Side chains at the interface of a minibinder and a DUF2573 protein

The binder covers a helical surface on a DUF2573 domain-containing protein from Bacillaceae, where aromatic and aliphatic side chains lie among polar and charged ones. It is a 93-residue minibinder that meets this surface mainly with its second and fourth helices.

Target sequence: MNDQFTEQFDGLIEKYTELLTGENDFELQEKVRYWALYSYIAKSMPALAKHWNATYPEAKQDMIKLIQEIKKLNDDYREQKEKA

Starting binder sequence: MSKSEENYLKMLKLGEKLIKNLKDNGYSDKDVLRVSSEAYTVVGSLYEDGAASDDAVKSLAKIVKKVGKGKYASATDVVYSINWLHNEMMLAN

A model of the two together, with the target as the first chain:
């Protein structure tokens, strides 16, 4: 991958994060990357996700917190748009 | 029939209600297909992976009810709610 691709893909993640949550903080973008890949793996290869969950219980708890944070931001942003 | 099979059947019926509620709330045929395809994929995944719990049924019923009340701004928002449900059920003990 070259620098142009990396910069353009980072822009995709930034915009996706903004459209999802109304925010584009760099730490939030990193969480969205983890969440998006985990969600894809959990749907496409559920046995791998379940094995990972069981193998690394602290990481599993971190994933739960990360997903809860993103979900709350998405719910709040959606409610804000409904009122507007 | 096992509890898991009962919950699977309940979620399949909720999928039928979801389709009706989407149509009743003016979603396009494409959006009805997109949302219902996602819902049935998630329902099947939860059942096959031993995650077809009472909580999964309750969570799906809430989504279906919200669609019927016109509480979602778009089909994309409904899809996200279904996927949040899947994440949560897969990560539950």
């Amino acid at each position: 991958m070259n620098d142009q691709f990396t910069e353009q893909f980072d822009g995709l993640i930034e915009k996706y994060t903004e459209l999802l949550t109304g925010e584009n903080d760099f730490e939030l973008q990193e969480k969205v990357r983890y969440w998006a890949l985990y969600s894809y793996i959990a749907k496409s290869m559920p046995a791998l996700a379940k094995h990972w969950n069981a193998t690394y219980p602290e990481a599993k708890q971190d994933m739960i917190k990360l997903i809860q944070e993103i979900k709350k931001l998405n719910d709040d942003y959606r409610e804000q748009k409904e009122k507007a | 029939m096992s509890k898991s099979e009962e919950n699977y059947l309940k979620m399949l019926k909720l999928g039928e209600k979801l389709i009706k509620n989407l149509k009743d709330n003016g979603y396009s045929d494409k959006d009805v297909l997109r949302v219902s395809s996602e819902a049935y994929t998630v329902v099947g995944s939860l059942y096959e992976d031993g995650a077809a719990s009472d909580d999964a049924v309750k969570s799906l019923a809430k989504i279906v009810k919200k669609v019927g009340k016109g509480k979602y701004a778009s089909a994309t928002d409904v899809v996200y709610s279904i996927n949040w449900l899947h994440n949560e059920m897969m990560l539950a003990n």

All structures and outcomes here come from computation, with no affinity measured. Each step makes one or two substitutions in the template, meaning the best binder so far, and is judged against it.

What happens when Glu38Trp in helix 2 is combined with Trp84His in helix 4? The pair is expected to reduce affinity. In the template, Glu38 forms a salt bridge with target Lys43, while Trp84 rests against target Trp35, Ile67, Ile70 and Lys71 and hydrogen-bonds to Asn74. The variant cannot be placed reliably on the target, so its contacts are unknown and neither substitution can be singled out.

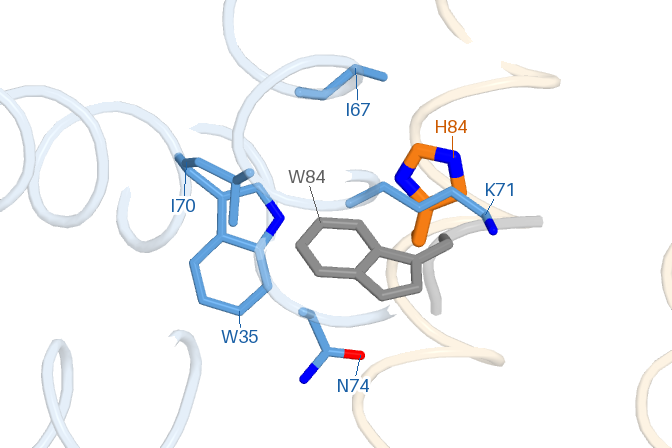
Trp84His beside target Trp35, Ile67, Ile70, Lys71 and Asn74, with the old side chain gray, the new one orange and target residues blue. Only one of the repeated predictions is pictured each time, with dashes for its possible hydrogen bonds; the text follows the consensus of the predictions, so the two can differ.

How does Trp84Gln fare alone? Predicted affinity stays about the same, and the template is kept. Of the tryptophan's partners, glutamine retains only target Lys71. Meanwhile, binder Tyr80 reaches target Asn74, and binder Glu88 gains a salt bridge with target Lys71. These additions may offset the lost ring, and tryptophan itself appears dispensable.

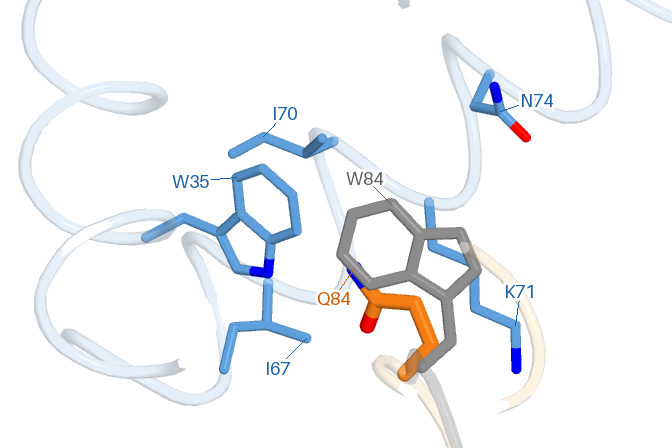
Trp84Gln with target Trp35, Ile67, Ile70, Lys71 and Asn74.

What follows from Asn87Phe and Glu88Asp, neighbors in helix 4? Affinity is expected to fall, so both are set aside. The template's Asn87 hydrogen-bonds to target Ser39 and touches Ile67, and its Glu88 lies against target Lys71. Phenylalanine is bulkier and cannot make that hydrogen bond, while aspartate shortens the acid's reach. Either could matter, but the model offers no trustworthy bound arrangement to check.

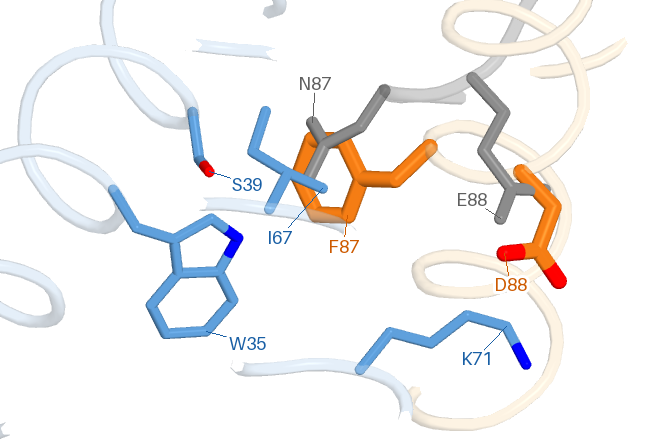
Asn87Phe and Glu88Asp with target Trp35, Ser39, Ile67 and Lys71.

What does Asp49Ala do in helix 2? It is expected to enhance affinity greatly, and this variant becomes the template. Like aspartate, alanine touches target Pro46 and makes a backbone hydrogen bond to Lys50. The gains lie nearby: binder Ser45 now hydrogen-bonds to the backbone of target Ala42 and meets Lys43, and binder Glu48 reaches target Pro46. A carboxylate is costly to shield from water, so a small, helix-favoring side chain plausibly lets this helix settle better against the proline.

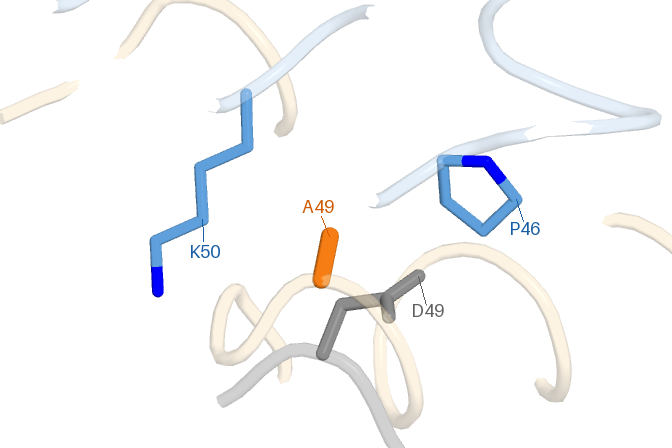
Asp49Ala with target Pro46 and Lys50.

How does the interface respond to Leu91Asp, near the end of helix 4? This substitution is expected to reduce affinity and is dropped. Leucine sits against target Tyr38, Met63 and Ile64. Aspartate still touches target Tyr38 and Ile64 and adds hydrogen bonds to Tyr38 and Asn53, but loses Met63. The new bonds probably fail to repay the cost of putting a charge in a largely nonpolar patch.

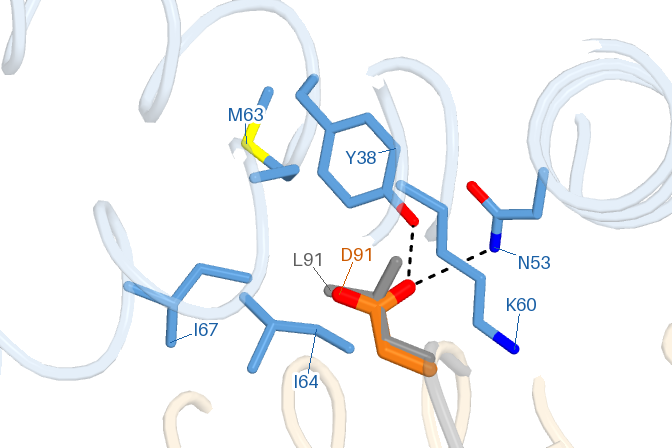
Leu91Asp with target Tyr38, Asn53, Met63 and Ile64 among its neighbors.

What comes of pairing Glu48Lys in helix 2 with Met90Ala in helix 4? A large loss of affinity is predicted, and the template stands. Binder residue 48 touches target Pro46 with either charge. Alanine at 90 keeps the backbone hydrogen bond to target Asn53 but gives up methionine's contacts with Ala42 and Pro46. Lost packing is a plausible cause, as is a new positive charge near a lysine-bearing surface, and this step cannot separate them.

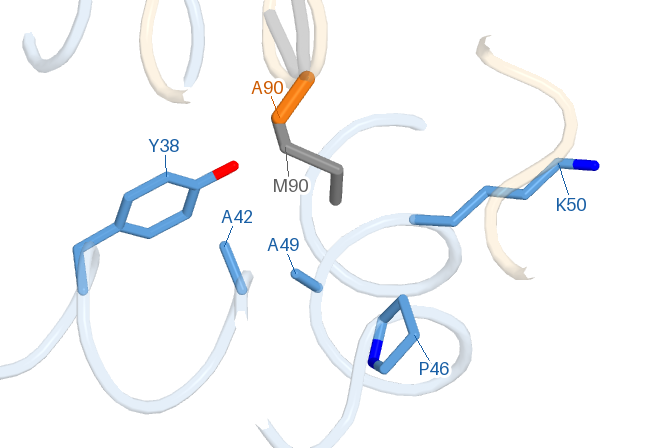
Met90Ala with target Tyr38, Ala42, Pro46, Ala49 and Lys50.

What is the effect of Tyr80Leu with Trp84Phe, both in helix 4? Together they are expected to enhance affinity, and both enter the template. Leucine keeps tyrosine's contact with target Leu20 but leaves Arg78. Phenylalanine stays against target Trp35, Ile70, Lys71 and Asn74, without the Ile67 contact or the hydrogen bond to Asn74. Elsewhere, binder Glu88 gains a salt bridge with target Lys71, and binder Asp77 is no longer close to the like-charged target Glu82. Smaller nonpolar side chains may seat the helix better, though the credit belongs to the pair.

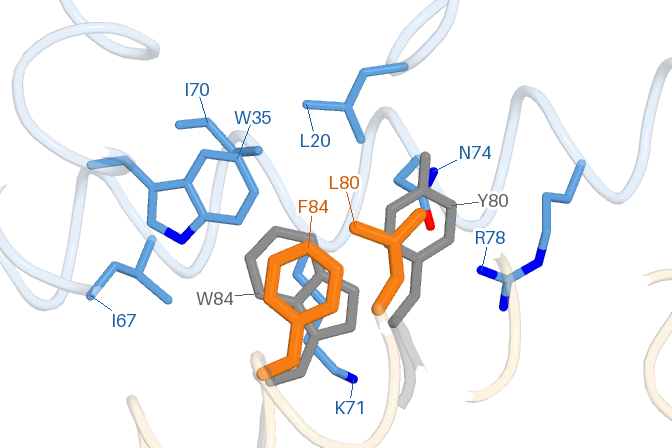
Tyr80Leu and Trp84Phe with target Leu20, Trp35, Ile67, Ile70, Lys71, Asn74 and Arg78.

Where do Asn87Leu and Met90Ile leave the design? They are expected to reduce affinity, and neither is retained. In helix 4, the template's Asn87 hydrogen-bonds to target Trp35 and Ser39; leucine offers only packing, against Tyr38, Ser39 and Ile67. Binder Met90 lies on target Ala42, Pro46 and Lys50, whereas isoleucine merely grazes the surface. The lost hydrogen bonds may explain the decline, but their part is not isolated.

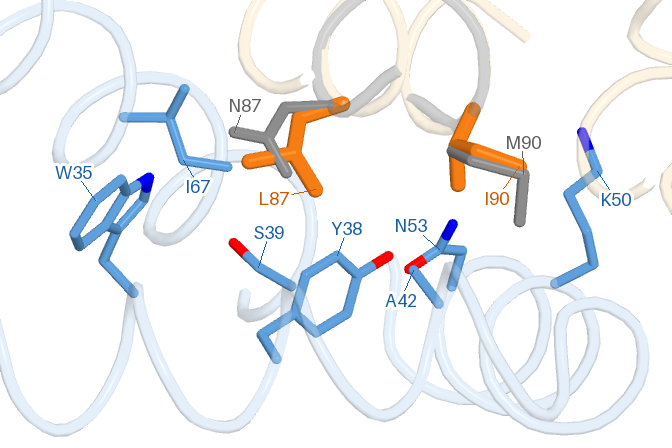
Asn87Leu and Met90Ile with target Trp35, Tyr38, Ser39, Ala42, Lys50, Asn53 and Ile67.

How does Ser81Asp in helix 4 compare with the template? It is expected to enhance affinity and is carried forward. Serine hardly reaches target Arg78, while aspartate forms a salt bridge with it, and binder Asp77 adds a backbone hydrogen bond to the same arginine. These gains apparently outweigh several costs: the new acid lies near target Asp75, binder Lys66 approaches target Arg78, and binder Glu88 loses its salt bridge.

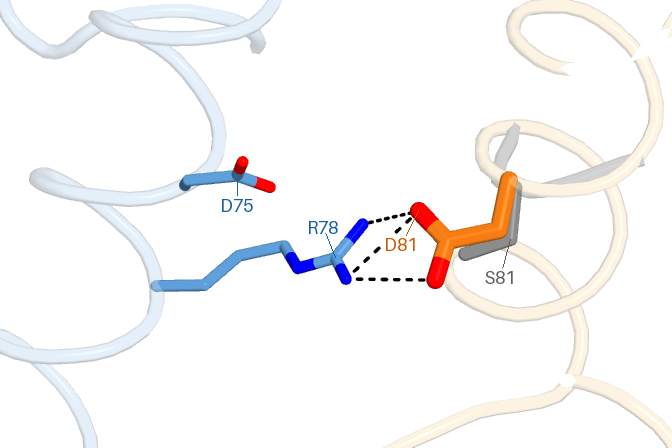
Ser81Asp with target Asp75 and Arg78.

What does Glu38Met mean for binding? Little change in affinity is predicted, so glutamate stays in helix 2. Its salt bridge with target Lys43 gives way to methionine lying along that lysine, and binder Asn83 gains a hydrogen bond to target Ser39 while two hydrogen bonds elsewhere disappear. Lysine has a long hydrocarbon stem, so nonpolar contact may stand in for charge pairing.

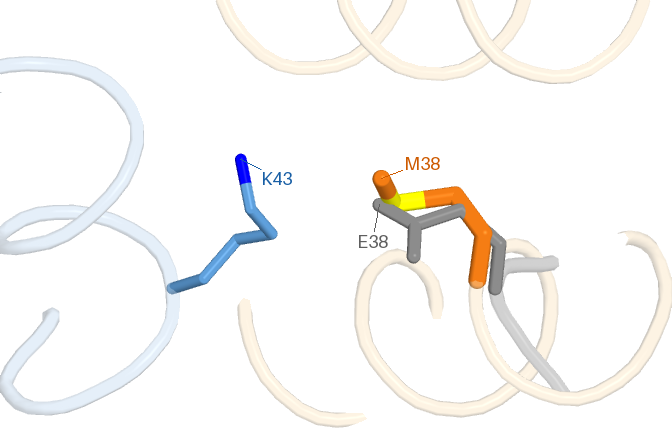
Glu38Met with target Lys43.

What results from Asp81Gly together with Leu91Tyr? This step is expected to reduce affinity sharply and is discarded. Glycine removes the salt bridge with target Arg78 and generally destabilizes helices. Tyrosine keeps leucine's partners, hydrogen-bonds to target Tyr38 and also reaches Asn53 and Ile67, but binder Met90 loses its hold on target Ala42 and Asn53. The missing charge pair, a looser helix 4 and crowding by the ring could all contribute.

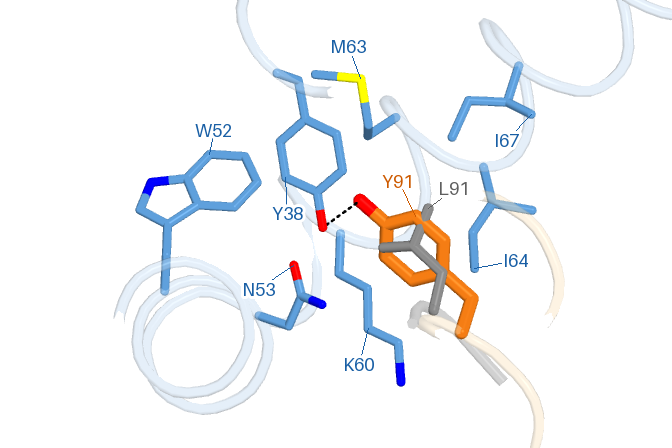
Leu91Tyr with target Tyr38, Trp52, Asn53, Lys60, Met63, Ile64 and Ile67.

And what of Glu38Phe in helix 2? Computed affinity is essentially level, leaving the template as it is. The ring leans on target Lys43 in place of the salt bridge. As with methionine, binder Asn83 gains a hydrogen bond to target Ser39, and binder Ser45 loses one to the backbone of target Lys43. The exchange again seems roughly even.

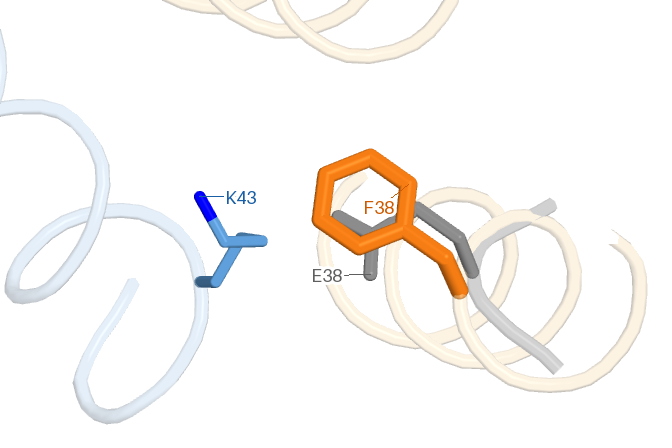
Glu38Phe with target Lys43.

What does Tyr72Arg bring about in a binder loop? It is expected to leave affinity about unchanged and is not adopted. Tyrosine only brushes target Arg78, and arginine only brushes target Glu82. Opposite charges might seem attractive, but this pair forms no salt bridge, and the position is probably too peripheral to matter much.

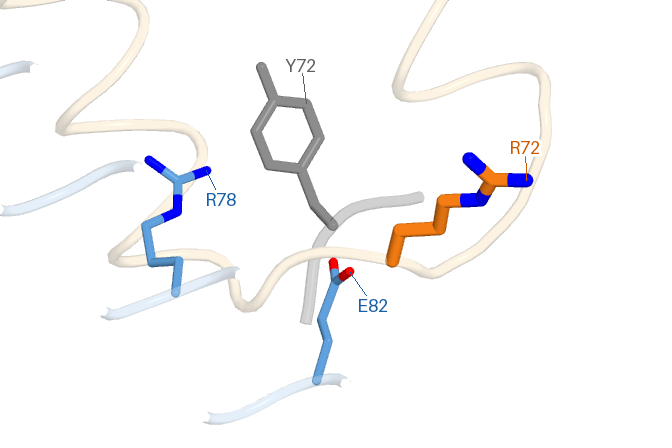
Tyr72Arg with target Arg78 and Glu82.

How does the design fare with Asp77Ala in helix 4? The substitution is expected to reduce affinity, so aspartate remains. Both residues touch target Arg78 and make a backbone hydrogen bond to it, so the contacts do not explain the result. A longer-range attraction between the acid and the arginine is one possibility.

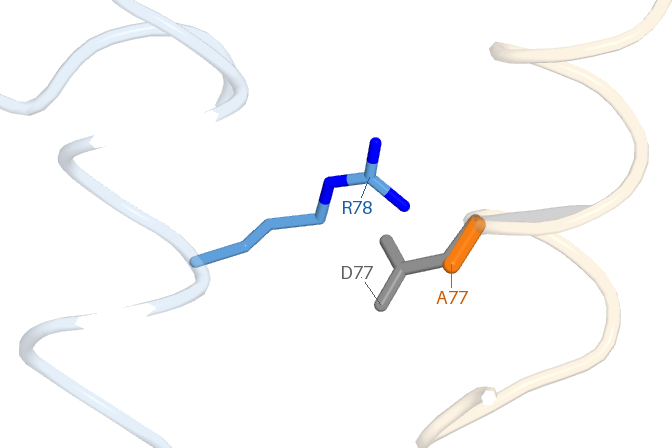
Asp77Ala with target Arg78.

What happens with Ile82Leu in the same helix? Predicted affinity holds roughly steady, and the template keeps isoleucine. Neither side chain makes lasting contact with the target, so exchanging these similar nonpolar residues presumably leaves the interface undisturbed.

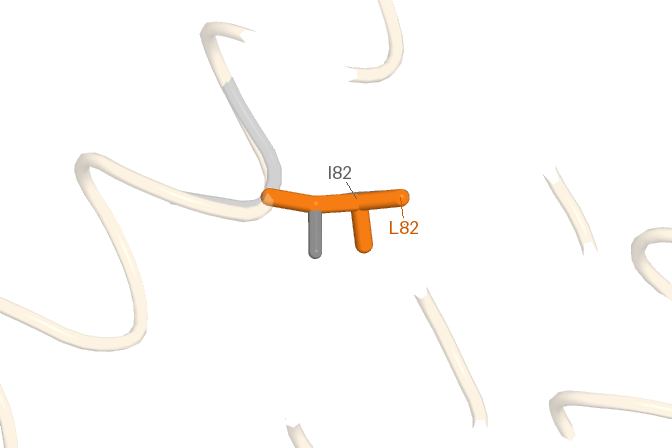
Ile82Leu, with no target residue near enough to be drawn.

What is the result of Glu88Asp with Met90Ile in helix 4? Affinity is expected to stay much the same, and neither is taken up. The shorter acid loses contact with target Lys71. Isoleucine keeps the backbone hydrogen bond to target Asn53 but loses methionine's packing against Ala42, Pro46 and Lys50. The contacts do not explain this tolerance. It does suggest that replacing binder Asn87 matters more in the earlier pairs containing these substitutions, although the templates differ.

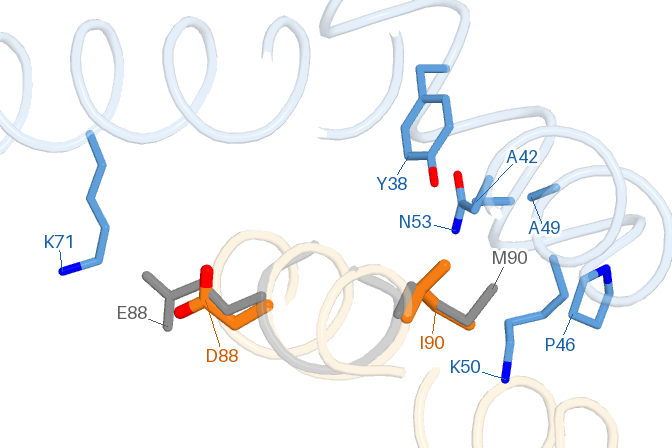
Glu88Asp and Met90Ile with target Ala42, Pro46, Lys50, Asn53 and Lys71 among their neighbors.

The best design overall carries Asp49Ala, Tyr80Leu, Ser81Asp and Trp84Phe, and is expected to bind far more tightly than the starting binder. Its interface is modelled with confidence.

Final binder sequence: MSKSEENYLKMLKLGEKLIKNLKDNGYSDKDVLRVSSEAYTVVGSLYEAGAASDDAVKSLAKIVKKVGKGKYASATDVVLDINFLHNEMMLAN

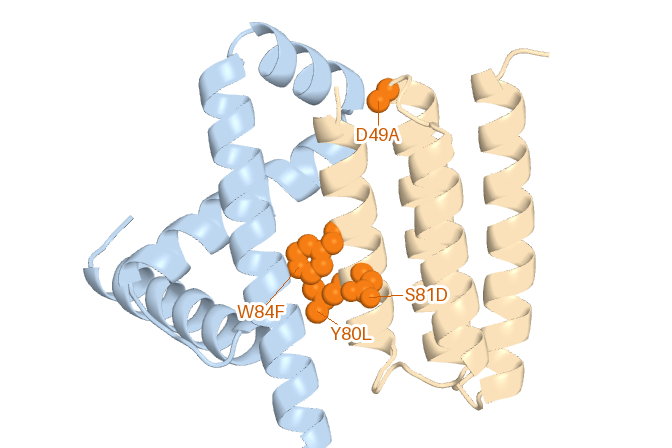
The whole final complex, with the target pale blue, the binder pale orange and side chains that differ from the start as orange spheres.

Against this target, the predictions favor a helix 4 that combines nonpolar packing with well-placed polar groups. Binder Leu80 and Phe84, favored as a pair, cover target Leu20, Trp35 and Ile70, while binder Leu91 suits the patch around target Tyr38, Met63 and Ile64. Aspartates at binder positions 77 and 81 are preferred beside target Arg78. Binder Asn87 seems worth keeping for its hydrogen bonds to target Trp35 and Ser39, though it is never changed alone. On helix 2, the clearest preference is for small, uncharged alanine at position 49, near target Pro46 and Lys50.

There is more freedom at binder position 38, which accepts glutamate, methionine or phenylalanine, and at 90, where isoleucine is tolerated alongside Glu88Asp. The predictions disfavor aspartate at 49 or 91 and alanine at 77. They also count against Glu38Trp with Trp84His, and strongly against Glu48Lys with Met90Ala and Asp81Gly with Leu91Tyr, without showing which member of each pair is responsible.